Biochemist: How does a small helical binder grip a site where lysines, acidic side chains, tyrosine rings and exposed loop backbone all call for different partners? The target is an Impact N-terminal domain-containing protein from Euteleostomi.

Its sequence is: MLNFDLSEKKDEELPPVYHGNPITDRKSTFQAHLAPVVCLKQVKNILAELYKNKKIASATHNIYAYRIYCEDKQTFLQDCEDDGETAAGGRLLHLMQILNVHNVLVVVSRWYGGILLGPDRFKHINNCARNILVEQNYTNISQNSSKPLGKNKRMRKEKKKAEH

The starting minibinder is: MSEEEIREKIIEEAIKEAKEAKRKVYEDGLKKLELTGEQKEAVKQNGIDAVKDKKYPDEKKEIFDEMMATMAALKQLIIRLYGLANQ

Modelled complex:
């Protein structure tokens, strides 16, 4: 840190980054990392923070995907990265779409162990990602958002207070 | 556009270009390896890690080493660019 900047370098307190339990199969180790994000700047900040950890930076593959719902534009900002594990980023993003999770970045690190896993590598990637999404309560996003259906169905005729 | 907004866009484009270059190095390297049908199937089933199998002929080891070194350098560049984006 170069200097104190009173203006909200408290914002340099990144969103928390959660690390899942690693799994090992045939000497390969997979581990998911998750952070809440609401903008691309936060995605970049989290990736930069993860890459400061030399073990994560040196992983054979750091696969990631994110989905951000931009309310002002009513669109999703989403992307993925394979980092050498062909098709894995897109599969991870697809999982997140199926689970209907958003405002989250998921990274799956793999340290290749010398034994080829075939399609099982995608199962491990998806399972690590699913597990951390569940642990961090993202699979309930649509449920635990306060679904305040502020719609008043009695207003169907739209007889507002100005009925006079 | 502010100087900060211009700087951010330059860094973002550099990250995008480095990622694309890394993907191209991977694709071009696979072509240079001139994989057999069995090797192509192994790559299809296992991804790039299949080319790390030492069953490949030694003459292709130099091609593989250069490919992996270049991809590693681009990965380090991407990591440094993310660090710059945080400043």
């Amino acid at each position: 840190m170069l200097n104190f900047d009173l203006s909200e370098k408290k914002d340099e307190e990144l969103p928390p980054v959660y690390h899942g339990n690693p799994i090992t199969d045939r000497k390969s180790t997979f581990q998911a990392h998750l952070a809440p994000v609401v903008c691309l700047k936060q995605v970049k900040n989290i990736l930069a923070e993860l890459y400061k950890n030399k073990k994560i930076a040196s992983a054979t593959h750091n696969i990631y995907a994110y989905r951000i719902y931009c309310e002002d534009k009513q669109t999703f900002l989403q992307d993925c990265e394979d980092d050498g594990e062909t098709a894995a980023g897109g599969r991870l993003l697809h999982l997140m779409q199926i689970l209907n999770v958003h405002n989250v970045l998921v990274v799956v690190s793999r340290w290749y162990g010398g034994i080829l896993l075939g399609p099982d590598r995608f199962k491990h990637i998806n399972n690590c990602a699913r597990n951390i999404l569940v642990e961090q309560n993202y699979t309930n996003i649509s449920q635990n958002s306060s679904k305040p259906l502020g719609k008043n169905k009695r207003m169907r005729k739209e007889k507002k207070k100005a009925e006079h | 556009m502010s100087e900060e907004e211009i700087r951010e866009k330059i860094i973002e484009e550099a990250i995008k270009e480095a990622k694309e270059a890394k993907r191209k190095v991977y694709e071009d390297g696979l072509k240079k390896l001139e994989l057999t049908g069995e090797q192509k199937e192994a790559v299809k089933q296992n991804g790039i890690d299949a080319v790390k199998d030492k069953k490949y002929p030694d003459e292709k080891k130099e091609i593989f080493d250069e490919m992996m070194a270049t991809m590693a350098a681009l990965k380090q560049l991407i990591i440094r660019l993310y660090g710059l984006a945080n400043q």

Structural biologist: The structures and the effects of substitutions all come from computation, with nothing measured by experiment. Each trial is compared with the reference, meaning the best design so far.

Biochemist: What happens with I79S, in the binder's fourth helix?

Structural biologist: Ile79 rests against the target's Tyr51. The serine variant is a far poorer predicted binder and cannot be placed reliably on the target. A small polar side chain probably cannot replace the nonpolar cover that isoleucine gives the ring.

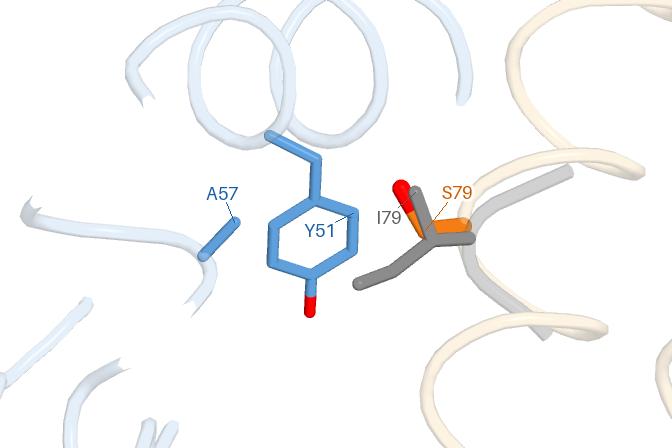
I79S beside target Tyr51 and Ala57, with the old side chain gray, the new one orange and target residues blue. The close-ups each come from a single predicted structure, whose polar contacts are dashed; the description keeps to bonds found in a majority of the models.

Biochemist: And K19G, in the first helix?

Structural biologist: Lys19 makes a hydrogen bond to target Tyr64 and a salt bridge with Glu81, both on strands. Glycine is expected to hurt badly, and no dependable arrangement emerges. It removes the amino group behind both interactions and may also loosen the helix.

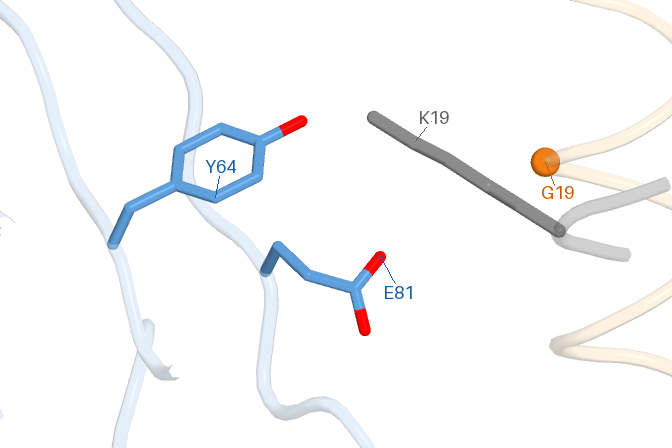
K19G with target Tyr64 and Glu81.

Biochemist: What about K52S, in the third helix?

Structural biologist: Lys52 lies against target Tyr112. Serine gives a much poorer predicted binder, whose position is uncertain. Losing the long side chain over the ring is one possible cause.

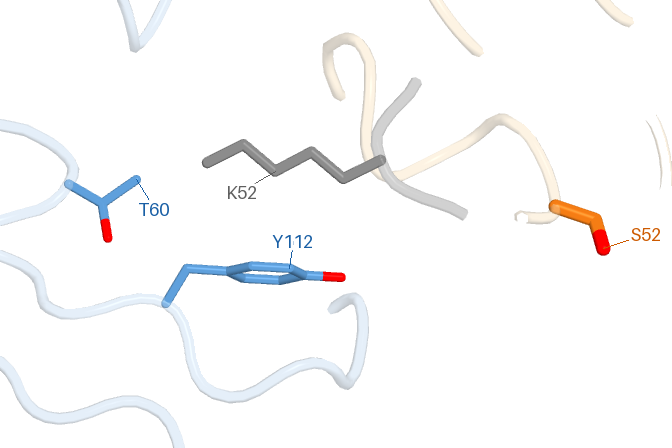
K52S overlaid on the reference pose, with target Thr60 and Tyr112.

Biochemist: Y82E exchanges a ring for an acid. How does it fare?

Structural biologist: Tyr82, in the fourth helix, nestles among Lys44, Leu47, Ala48 and Tyr51 of a target helix and hydrogen-bonds to Tyr64. The substitution is expected to hurt. No trustworthy pose results, but a carboxylate presumably suits this largely nonpolar patch poorly, even with a lysine nearby.

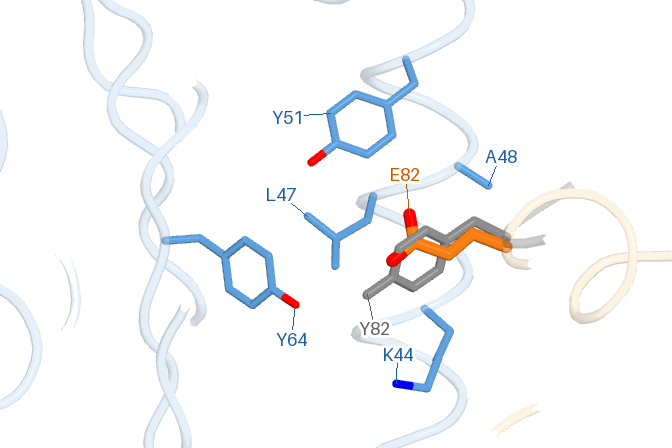
Y82E among target Lys44, Leu47, Ala48, Tyr51 and Tyr64.

Biochemist: And Y26N, in the first helix?

Structural biologist: Tyr26 only grazes target Thr86. Predicted binding is about the same, so the starting design remains the reference. Asn26 has no lasting contact, and the binder shifts. Its Glu41 and Ala42 reach target Leu116, and a backbone hydrogen bond from its Gln45 moves from Arg121 to His61. Meanwhile, binder Glu12 stops packing against Lys44, and Lys19 loses its bond to Tyr64. These gains and losses may cancel.

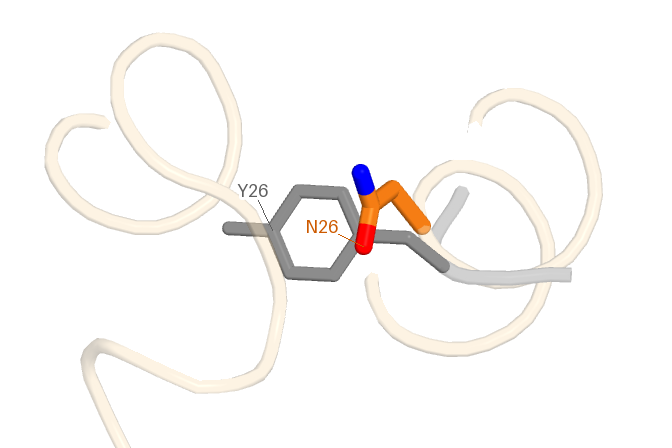
Y26N with the old binder overlaid on the new pose and no target residue near enough to draw.

Biochemist: What does N86A do at the end of the fourth helix?

Structural biologist: Asn86 sits against target Asn45. The alanine variant is a better predicted binder and becomes the reference. Ala86 just brushes Asn45 and Ala48, while neighbouring binder Ala85 gains a backbone hydrogen bond to target Lys41. Alanine favors helices, so it may settle this last turn. Binder Lys52 also loses its packing against Tyr112, which suggests that this contact alone does not explain K52S.

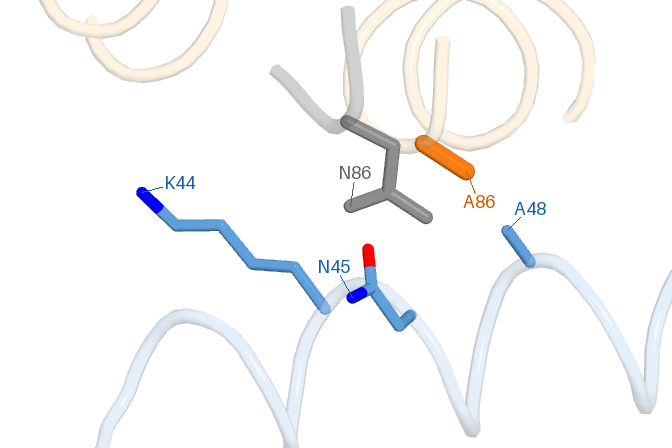
N86A with target Lys44, Asn45 and Ala48.

Biochemist: How about D49V, in the third helix?

Structural biologist: Asp49 forms a salt bridge with target Arg110, hydrogen-bonds to His61 and touches Tyr112, although the like charge of Glu85 is close. Valine is expected to hurt greatly. It contacts Tyr112 and Leu116 but makes neither polar interaction. Elsewhere, hydrogen bonds from binder Asp53 to Tyr112 and Ala85 to Lys41 disappear, as does Lys19's packing against Glu81. The aspartate's partnerships apparently outweigh any repulsion.

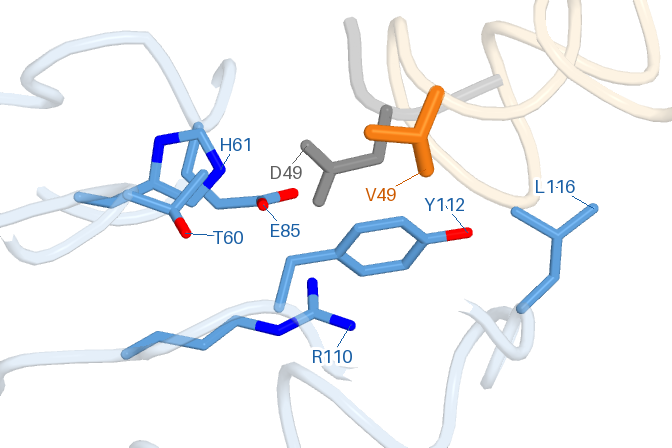
D49V with target Thr60, His61, Glu85, Arg110, Tyr112 and Leu116.

Biochemist: E8R reverses a charge in the first helix. What follows?

Structural biologist: Glu8 forms a salt bridge with target Lys41. With arginine, the design is a poorer predicted binder. Arg8 hardly meets that lysine, and binder Ala85 loses its bond to it too. Replacing attraction with repulsion is the likely reason.

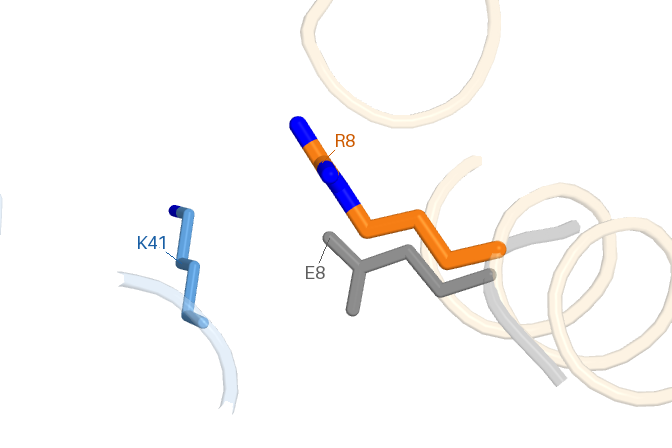
E8R beside target Lys41.

Biochemist: And K19Y?

Structural biologist: In this reference, Lys19 bonds to target Tyr64 and both packs and pairs its charge with Glu81. Tyrosine makes a far poorer predicted binder, with no reliable placement. Since neither glycine nor a large ring serves, the position probably needs a flexible, positively charged side chain.

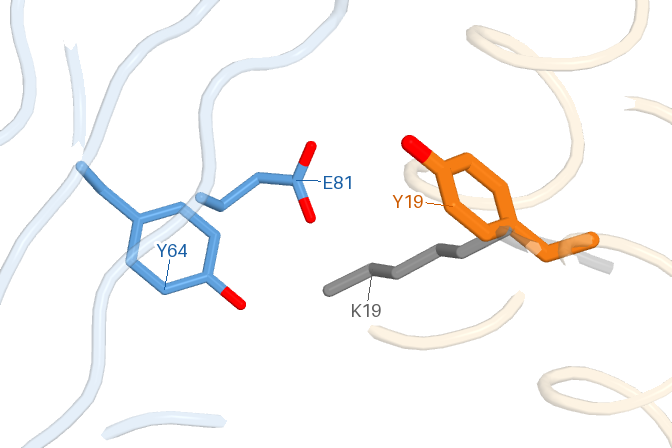
K19Y overlaid on the reference pose, with target Tyr64 and Glu81.

Biochemist: E12D shortens an acid in the first helix. What is the effect?

Structural biologist: Glu12 lies along target Lys44 and forms a salt bridge with it. Aspartate is expected to help, and it joins N86A in the reference. Asp12 makes the same interactions, so the contacts do not explain the gain. Perhaps a shorter side chain gives up less freedom on pairing.

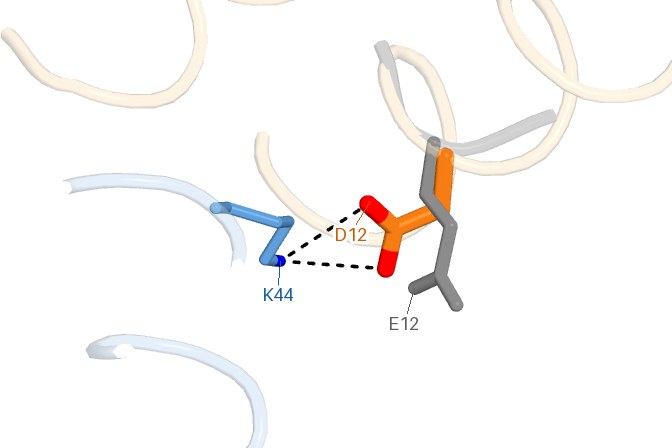
E12D beside target Lys44.

Biochemist: What about I48L, in the third helix?

Structural biologist: Ile48 leans on Gly84 in a target loop. Its isomer yields a much poorer predicted binder. Leu48 finds no stable contact, and binder Lys19 no longer packs against Glu81. Both residues are nonpolar, so the difference probably lies in where the side chain branches.

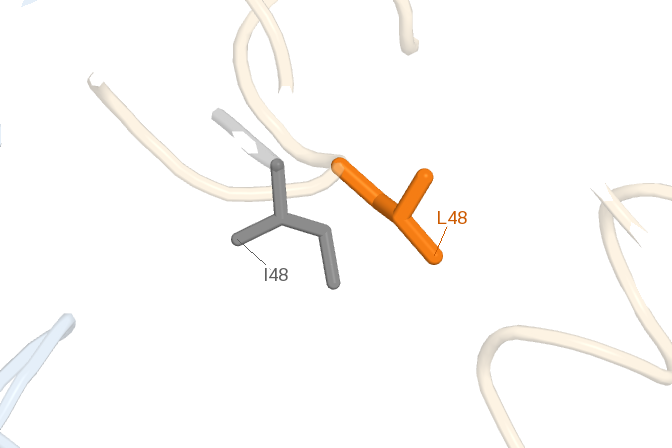
I48L with the old binder overlaid on the new pose and no target residue near enough to draw.

Biochemist: And A85D, in the fourth helix?

Structural biologist: Ala85 hydrogen-bonds through its backbone to target Lys41. This substitution is expected to hurt. Asp85 makes a salt bridge with target Lys44, but binder Ala86 loses its contact with Asn45. The bridge may add little because Asp12 already pairs with that lysine, and aspartate may unsettle the helix end.

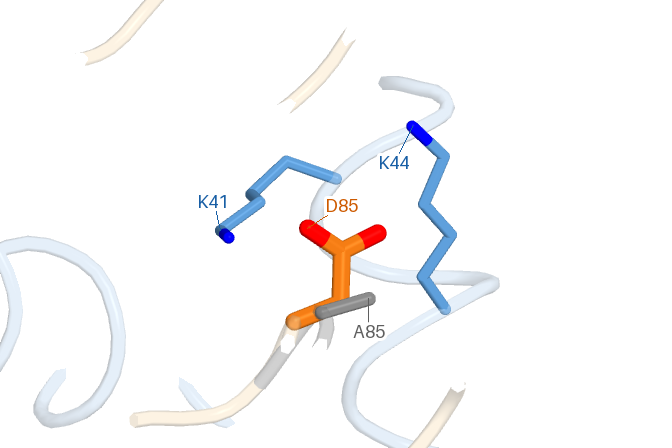
A85D with target Lys41 and Lys44.

Biochemist: How does I48Q compare?

Structural biologist: The reference still has Ile48 against target Gly84. The glutamine variant is a better predicted binder and is carried forward with N86A and E12D. Gln48 keeps the Gly84 contact that leucine loses, but no new bond accounts for the gain. Its flexible chain and polar tip may fit the loop more comfortably.

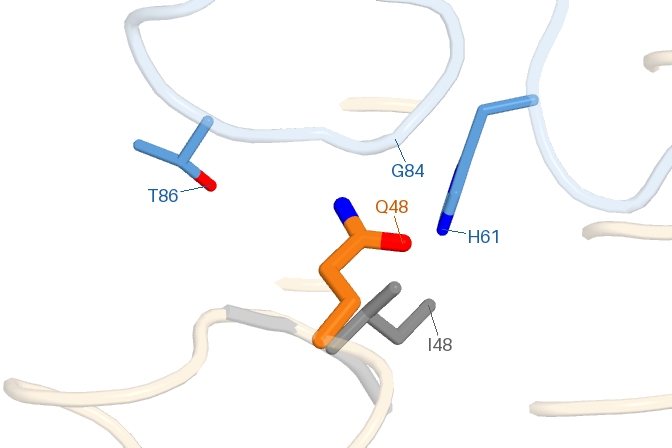
I48Q with target His61, Gly84 and Thr86.

Biochemist: What does N46R do in the second helix?

Structural biologist: Asn46 touches target Leu116 and hydrogen-bonds to the backbone of Gly118. Arginine is expected to hurt severely, and the complex has no convincing arrangement. It is probably too long for a place where a short amide meets the loop backbone.

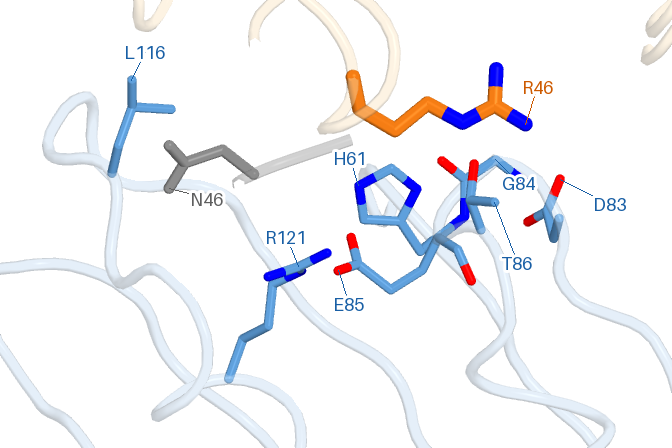
N46R overlaid on the reference pose, with target residues including His61, Glu85, Leu116 and Arg121.

Biochemist: And K22A, in the first helix?

Structural biologist: Lys22 forms a salt bridge with target Asp83. Alanine leaves predicted binding essentially unchanged, and the reference keeps lysine. Ala22 has no persistent contact. The bridge may be dispensable because binder Lys75 also pairs with Asp83.

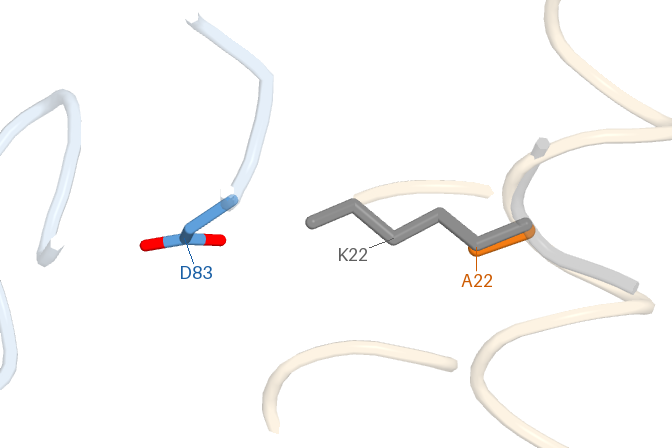
K22A beside target Asp83.

Biochemist: Which design ranks highest overall?

Structural biologist: E12D+I48Q+N86A, which is a far better predicted binder than the start and has a confidently modelled interface.

Its sequence is: MSEEEIREKIIDEAIKEAKEAKRKVYEDGLKKLELTGEQKEAVKQNGQDAVKDKKYPDEKKEIFDEMMATMAALKQLIIRLYGLAAQ

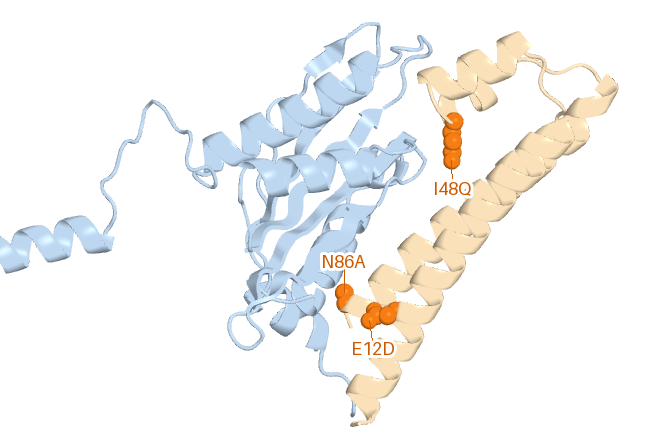
The whole final complex, with the target pale blue, the binder pale orange and the side chains changed by E12D+I48Q+N86A as orange spheres.

Biochemist: So what does this target want from a binder?

Structural biologist: Along the target helix, the predictions favor acids at binder positions 8 and 12 facing Lys41 and Lys44, with aspartate preferred at 12. They also favor the nonpolar bulk of Ile79 and Tyr82 around target Tyr51, and alanines at 85 and 86. Across the strands, they favor complementary charges, with binder Lys19 meeting Glu81 and Asp49 meeting Arg110. At the loops, they favor a short amide at binder position 46, glutamine at 48 and, for less clear reasons, lysine over serine at 52.

Binder positions 22 and 26 tolerate the substitutions tried. The predictions argue against stripping the charge from 19 or 49, placing arginine at 8 or 46, using leucine at 48, adding an acid at 85, or trading the packing at 79 and 82 for smaller polar or charged side chains.